# Sequence changes in a minibinder against the Doc toxin

The target is the death on curing protein (Doc toxin) from Bacteroidota.

Target sequence: MVSKFNLFWTEEAIRDLESILDYLSQKWSIKEVLNFKKSLSSQIKLIEQFPTIFPLSKYNPRLRKAVLSKQTIIFYEIKDHFIYIVYLFSTAQNSENIK

Starting binder sequence: NRRLRRRQRELLRRFRRAAAALKALLREFRRNPEGPELAEEALYSISAVNQARADALLPPEVDDAGIARLERALARGRRDIRRFRREARRLRRQ

The two are predicted to dock like this:
Amino acid sequence: MVSKFNLFWTEEAIRDLESILDYLSQKWSIKEVLNFKKSLSSQIKLIEQFPTIFPLSKYNPRLRKAVLSKQTIIFYEIKDHFIYIVYLFSTAQNSENIK
Amino acid sequence: NRRLRRRQRELLRRFRRAAAALKALLREFRRNPEGPELAEEALYSISAVNQARADALLPPEVDDAGIARLERALARGRRDIRRFRREARRLRRQ
Repeated sequence: MVSKFNLFWTEEAIRDLESILDYLSQKWSIKEVLNFKKSLSSQIKLIEQFPTIFPLSKYNPRLRKAVLSKQTIIFYEIKDHFIYIVYLFSTAQNSENIK
Repeated sequence: NRRLRRRQRELLRRFRRAAAALKALLREFRRNPEGPELAEEALYSISAVNQARADALLPPEVDDAGIARLERALARGRRDIRRFRREARRLRRQ
């Protein structure tokens, strides 16, 4: 059966996660933040179970692009027999920065 | 549950410091001709610390068993740092 665990978080991805959660905690209700965490956890588990389920990014074809929601994208790489969560992107946070 | 969230946030700060210490050791080992095996071990330790950080950030609920697992992961990371610091000192003496 496909591996129990071969997934690693880069330092950049951890910092992205922290930044997104800090931003959401200031803007969203506690329930909304909890739902986001659950959705993210589920998406990570899906990537672990089925590493090639999401398409390659057009702009960086070494990375796969897992859309979590309208607002959040997980970028990850399969290298050898490991999965690397490379970075996260949040349109909600970045939309505020653009303004 | 406030107590558990406070302990979780404290553990996250400690993991962040541990990750920074391991990254510095990794850089030192990479620059030493006799350091490649230690660099590989440091990379593994960083990966374990970062997995624990992700576990602490997700899922949303934390219980006593989850805190205990995080505390054990931090202890392992700190033991690794102590060992790597000894090895770094040994390499500098040569």

All structures and mutation effects described here come from computational prediction rather than measurement.

## 1. R14E

Binder Arg14, in helix 1, makes no lasting contact with the target. Does R14E impair binding?

Prediction: No, it improves predicted binding, and R14E is carried forward. Glu14 makes no lasting contact either, so the contacts do not explain the gain.

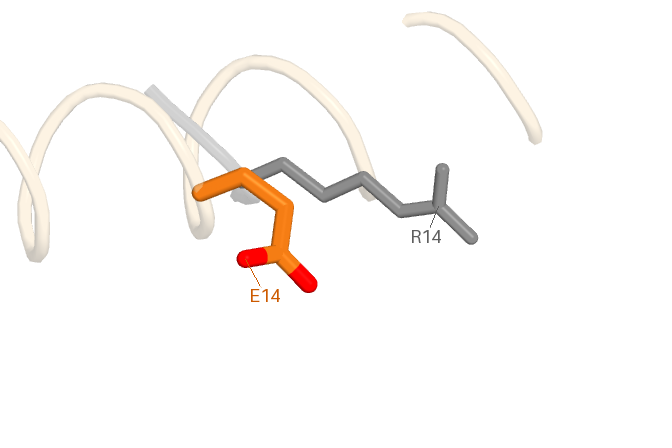
R14E, with the old side chain gray and the new one orange; target residues, blue in these close-ups, are too distant to appear here. In every panel, a dashed line is a polar contact in that particular model; the text counts only contacts that most of the models share.

## 2. R16M

Binder Arg16, in helix 1, forms a salt bridge with target Glu18 and lies near the like charge of target Arg15. Would R16M bind any differently from the best design so far?

Prediction: Yes, far more weakly in the model. Met16 has no stable target contact. Losing the salt bridge probably outweighs any relief from repulsion.

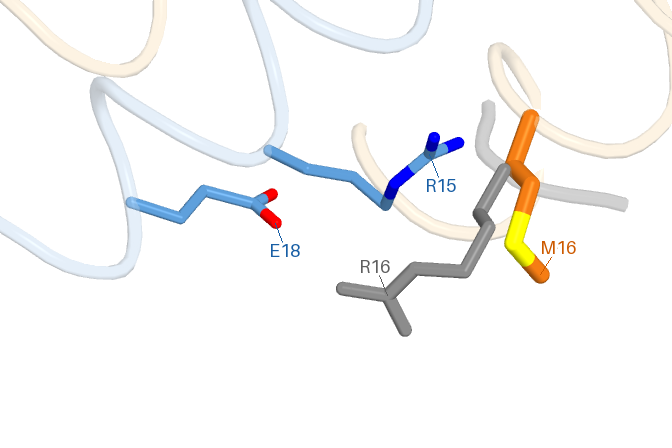
R16M with target Arg15 and Glu18.

## 3. L58Y

Binder Leu58, in helix 2, rests against target Trp9, Leu17 and Leu40. Does L58Y give the target a stronger partner than the best design so far?

Prediction: No, a far weaker one is expected. The mutant cannot be placed reliably on the target, perhaps because tyrosine is too bulky for this hydrophobic site.

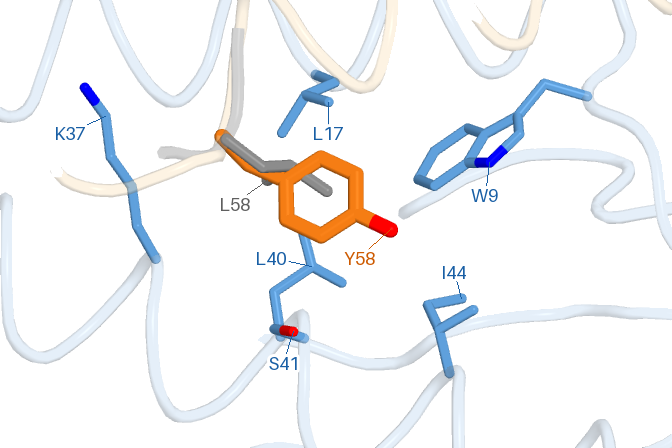
L58Y with target Trp9, Leu17, Lys37, Leu40, Ser41 and Ile44.

## 4. N50V

Binder Asn50, in helix 2, hydrogen-bonds to the backbone of target Trp9 and lies against target Trp9 and Ile14. With N50V, is binding tightened or loosened?

Prediction: Greatly loosened, by the look of the model, which settles on no trustworthy arrangement of the complex. Valine's side chain cannot form hydrogen bonds, so a polar anchor is probably lost.

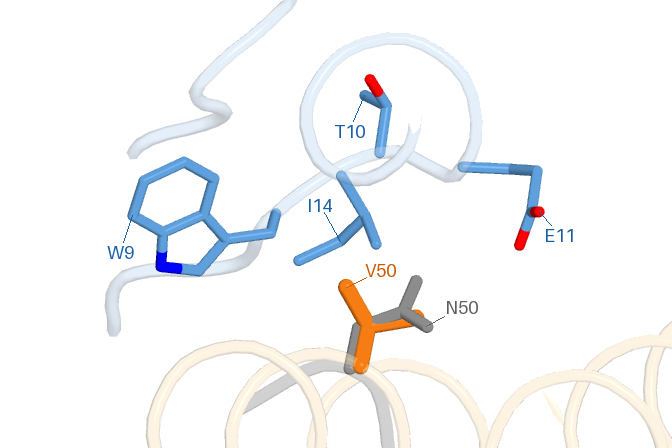
N50V, overlaid on the earlier design's pose, with target Trp9, Thr10, Glu11 and Ile14.

## 5. A54V

Binder Ala54, in helix 2, touches target Trp9. Judge the A54V mutant: does binding drop?

Prediction: No, predicted binding climbs sharply, making R14E+A54V the best design so far. Val54 still meets Trp9, and its larger side chain may fill the space better.

The interface also shifts. Binder Leu43 gains contact with target Phe8 and Phe82, and binder Tyr44 with target Asn6. Binder Asn50 and Leu57 lose their packing against target Trp9 and Leu21, respectively.

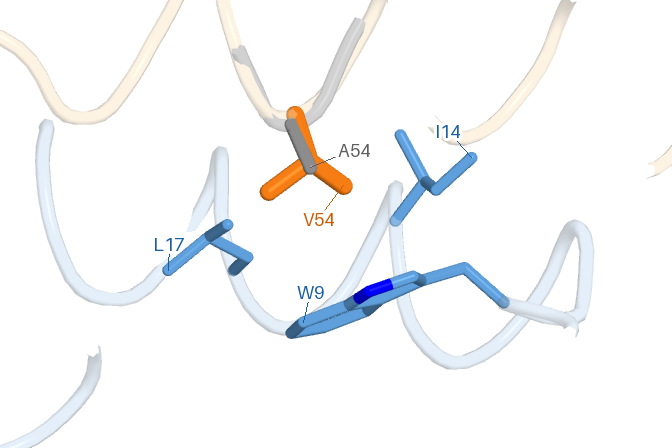
A54V with target Trp9, Ile14 and Leu17.

## 6. L58Y

With Val54 in place, binder Leu58 sits against target Leu17, Lys37 and Leu40. Does L58Y impair binding in this setting?

Prediction: Yes, modelled binding is severely impaired. Tyr58 touches target Leu40 and Ser41 and hydrogen-bonds to their backbone, but lacks the contacts with Leu17 and Lys37. The new bonds apparently cannot compensate for an oversized ring.

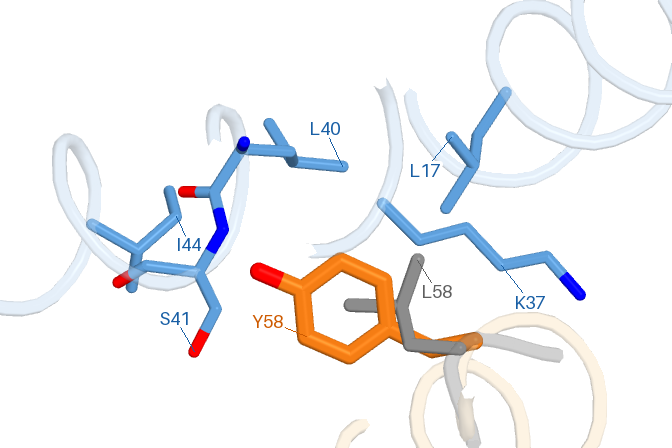
L58Y with target Leu17, Lys37, Leu40, Ser41 and Ile44.

## 7. Y44W

Binder Tyr44, in helix 2, lies against Asn6 and Phe82 on the target's strands. Would Y44W bind any differently from the best design so far?

Prediction: Yes, it is expected to bind more weakly. Trp44 keeps the same partners, and binder Leu57 regains contact with target Leu21, so the contacts offer no clear explanation.

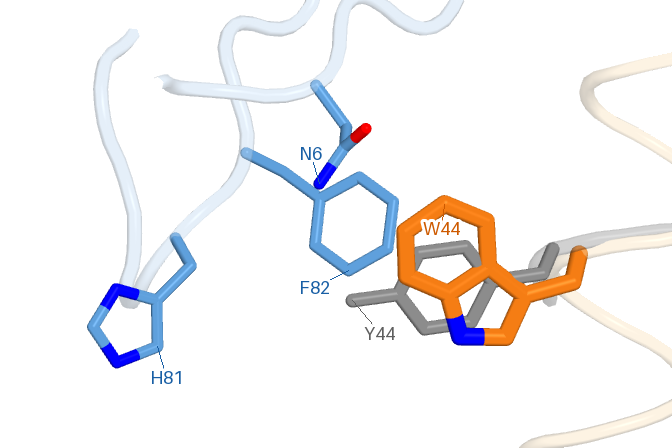
Y44W with target Asn6, His81 and Phe82.

## 8. I46V

Binder Ile46, in helix 2, leans on target Phe8. Does I46V make a stronger partner than the best design so far?

Prediction: No, an equivalent one in the model, so Ile46 stays. Val46 still reaches Phe8, suggesting that the shorter branched side chain suffices. Elsewhere, binder Pro60 loses its packing against target Leu34.

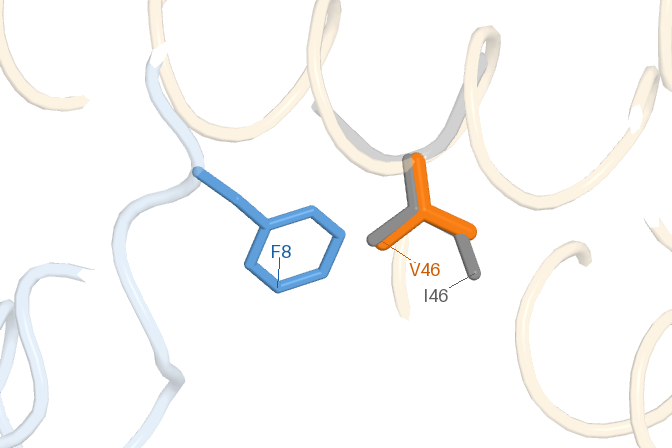
I46V with target Phe8.

## 9. Y44F

Binder Tyr44 offers its hydroxyl-bearing ring to target Asn6 and Phe82. With Y44F, is binding tightened or loosened?

Prediction: Much loosened, going by the model. Phe44 keeps target Phe82 but trades Asn6 for Phe8. A polar group may help this side chain sit beside Asn6, although no hydrogen bond is seen there.

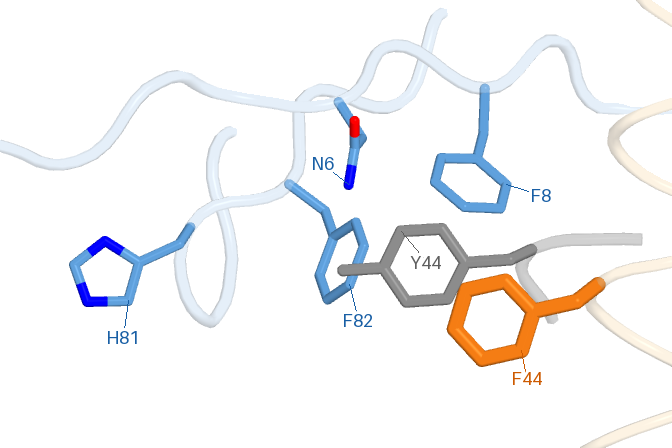
Y44F with target Asn6, Phe8, His81 and Phe82.

## 10. L57E

Binder Leu57, in helix 2, nestles against target Leu17 and Glu18, with a backbone hydrogen bond to target Lys37. Judge the L57E mutant: does binding drop?

Prediction: Yes, computed binding drops steeply, and no dependable bound structure emerges. A negative charge is probably unwelcome beside hydrophobic Leu17 and acidic Glu18.

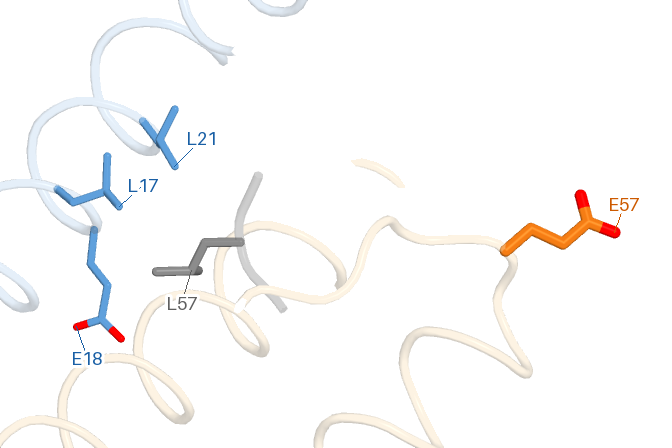
L57E, overlaid on the earlier design's pose, with target Leu17, Glu18 and Leu21.

## 11. Y44R

Binder Tyr44 makes its contacts with target Asn6 and Phe82 through an aromatic side chain. Does Y44R, which substitutes a flexible, charged one, impair binding?

Prediction: No; predicted binding is left intact, though the mutation is not kept. Arg44 only grazes those residues, so close packing here seems dispensable. Like tyrosine, arginine has a polar tip, which may suit this site.

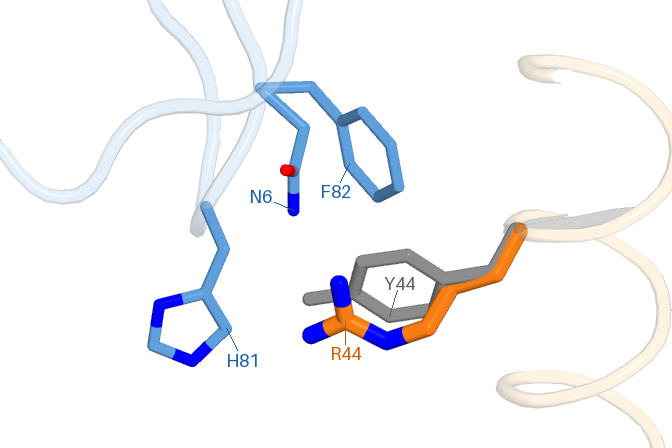
Y44R with target Asn6, His81 and Phe82.

## 12. L58A

Binder Leu58 contacts target Leu17, Lys37 and Leu40. Would L58A bind any differently from the best design so far?

Prediction: No, essentially no differently in the model, and Leu58 stays. Ala58 just brushes Lys37, while binder Lys23 gains contact with target Glu11. Backbone hydrogen bonds linking binder Ser47 to target Leu7 and binder Leu57 to target Lys37 disappear. Position 58 seems to tolerate lost bulk much better than added bulk.

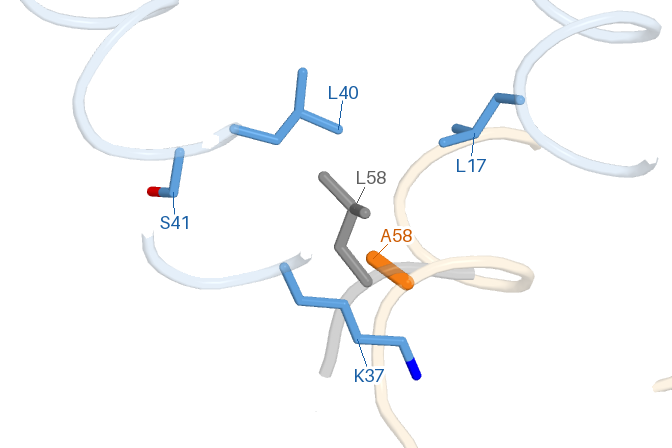
L58A with target Leu17, Lys37, Leu40 and Ser41.

## 13. N50W

Binder Asn50 hydrogen-bonds to the backbone of target Trp9 and touches target Ile14. Does N50W give the target a stronger partner than the best design so far?

Prediction: No, a far weaker one is predicted. Trp50 spreads over target Thr10, Glu11 and Ile14 without the hydrogen bond. Binder Tyr44 parts from target Phe82, binder Ile46 parts from target Phe8, and binder Arg53 loses its salt bridge to target Glu11. The large ring probably removes an anchor and also displaces its neighbours.

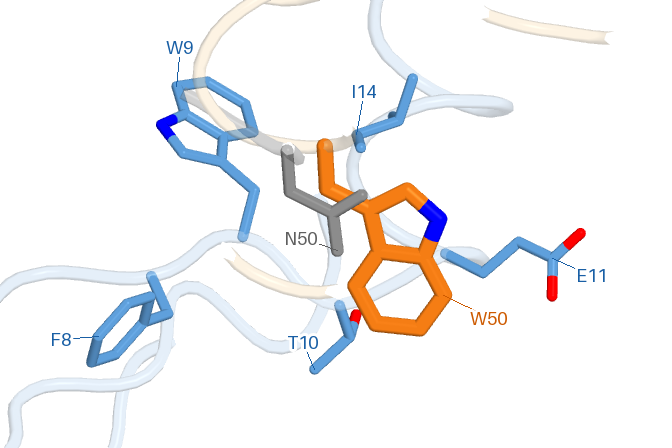
N50W with target Phe8, Trp9, Thr10, Glu11 and Ile14.

## 14. P59A

Binder Pro59, in the loop after helix 2, hydrogen-bonds through its backbone to target Lys37. With P59A, is binding tightened or loosened?

Prediction: Tightened, by the look of the model, and R14E+A54V+P59A becomes the best design so far. Ala59 keeps the hydrogen bond. Binder Val54 now reaches target Ile14, while binder Pro60 eases away from target Leu34. A less rigid loop may let helix 2 settle better.

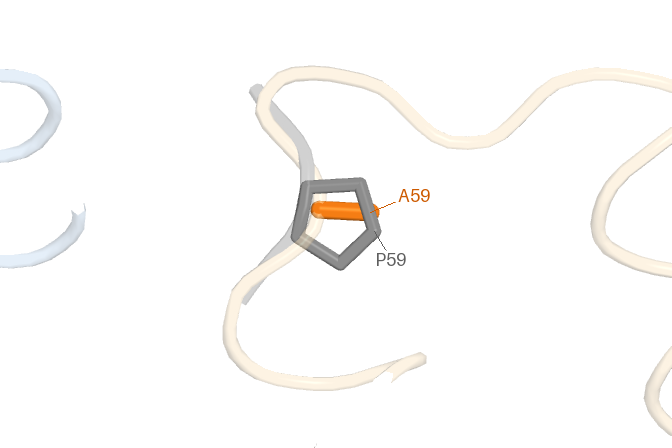
P59A, with no target residue near enough to draw.

## 15. Y44R

With Ala59 in place, binder Tyr44 still meets target Asn6 and Phe82. Judge Y44R in this setting: does binding drop?

Prediction: No, predicted binding holds steady, and Tyr44 is retained. Arg44 again only skims both residues, reinforcing the inference that an aromatic ring is optional here.

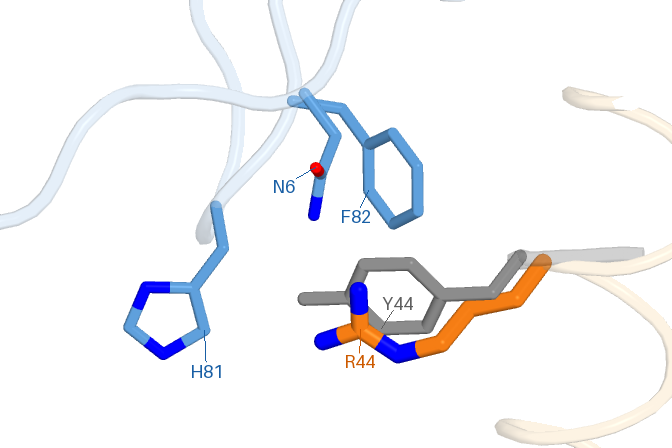
Y44R with target Asn6, His81 and Phe82.

## 16. F15L

Binder Phe15, in helix 1, has no persistent contact with the target. Does F15L impair binding?

Prediction: No; modelled binding is left intact, and the mutation is not adopted. Leu15 also stays clear of the target, which probably explains why this hydrophobic swap matters little.

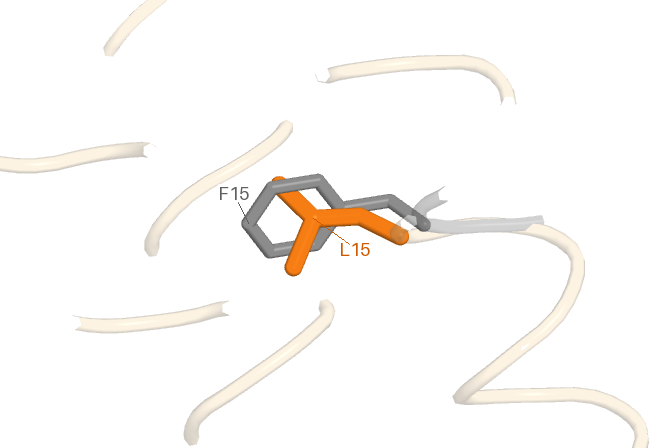
F15L, with no target residue near enough to draw.

## 17. A59Q

Binder Ala59, in the loop, makes a backbone hydrogen bond to target Lys37. Would A59Q bind any differently from the best design so far?

Prediction: No, essentially no difference is expected, so Ala59 stays. Gln59 preserves the bond, which needs no particular side chain. Alanine and glutamine may both give the loop a freedom that proline restricts.

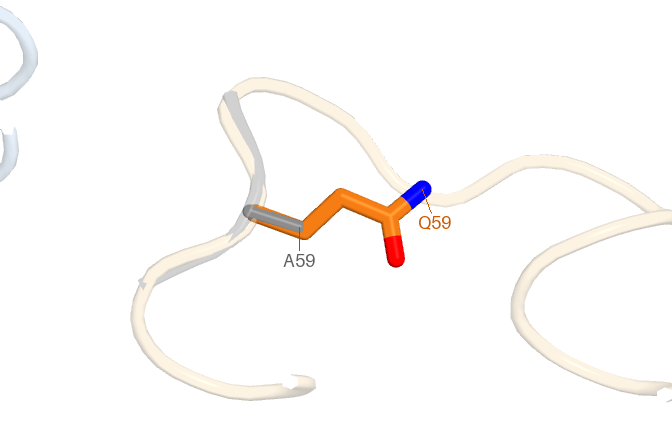
A59Q, with no target residue near enough to draw.

## 18. P60F

Binder Pro60, in the loop, makes only glancing contact with target Leu34 and Lys37. Does P60F make a stronger partner than the best design so far?

Prediction: No, an equivalent one is predicted, and Pro60 remains. Phe60 lies against target Leu34, Lys37 and Lys38, but this extra contact apparently brings no net benefit.

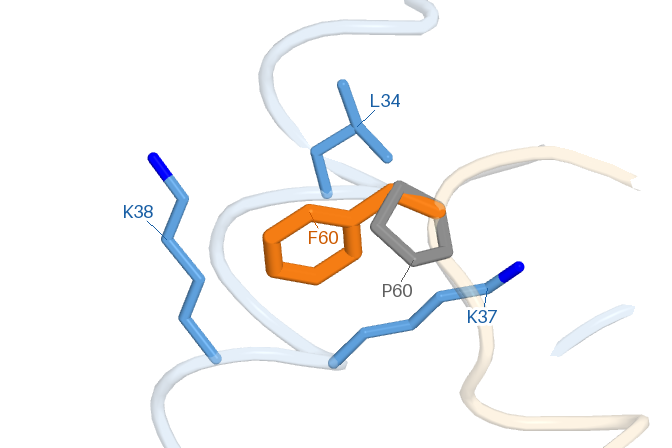
P60F with target Leu34, Lys37 and Lys38.

## What the predictions favor

The best design overall is R14E+A54V+P59A. Its interface is modelled with confidence, and its predicted binding is far better than that of the starting binder.

Final binder sequence: NRRLRRRQRELLREFRRAAAALKALLREFRRNPEGPELAEEALYSISAVNQARVDALLAPEVDDAGIARLERALARGRRDIRRFRREARRLRRQ

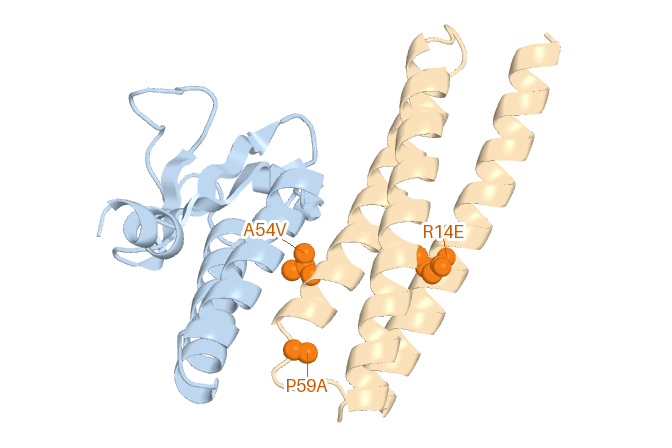
The final complex, with the target pale blue, the binder pale orange and the side chains that differ from the start as orange spheres.

The predictions favor a binder whose helix 2 covers the target's hydrophobic surface. Binder Leu43, Ile46 and Ser47 meet target Phe8, with valine serving about as well at 46. Valine is much preferred to alanine at binder position 54, against target Trp9 and Ile14. Binder Leu57 and Leu58 cover target Leu17, although alanine is tolerated at 58.

They also favor keeping the polar links: binder Asn50 to the backbone of target Trp9, and binder Arg16 to target Glu18. Binder Arg53 pairs with target Glu11, though no mutant tests it directly. At binder position 44, the polar-tipped tyrosine and arginine fare better than tryptophan and far better than phenylalanine. Alanine or glutamine is preferred to proline at 59, and glutamate to arginine at 14, away from the interface.

The changes the predictions warn against in the binder are removing the charge at 16, giving up the hydrogen bond at 50, placing an acid at 57 and putting a ring as large as tyrosine's at 58.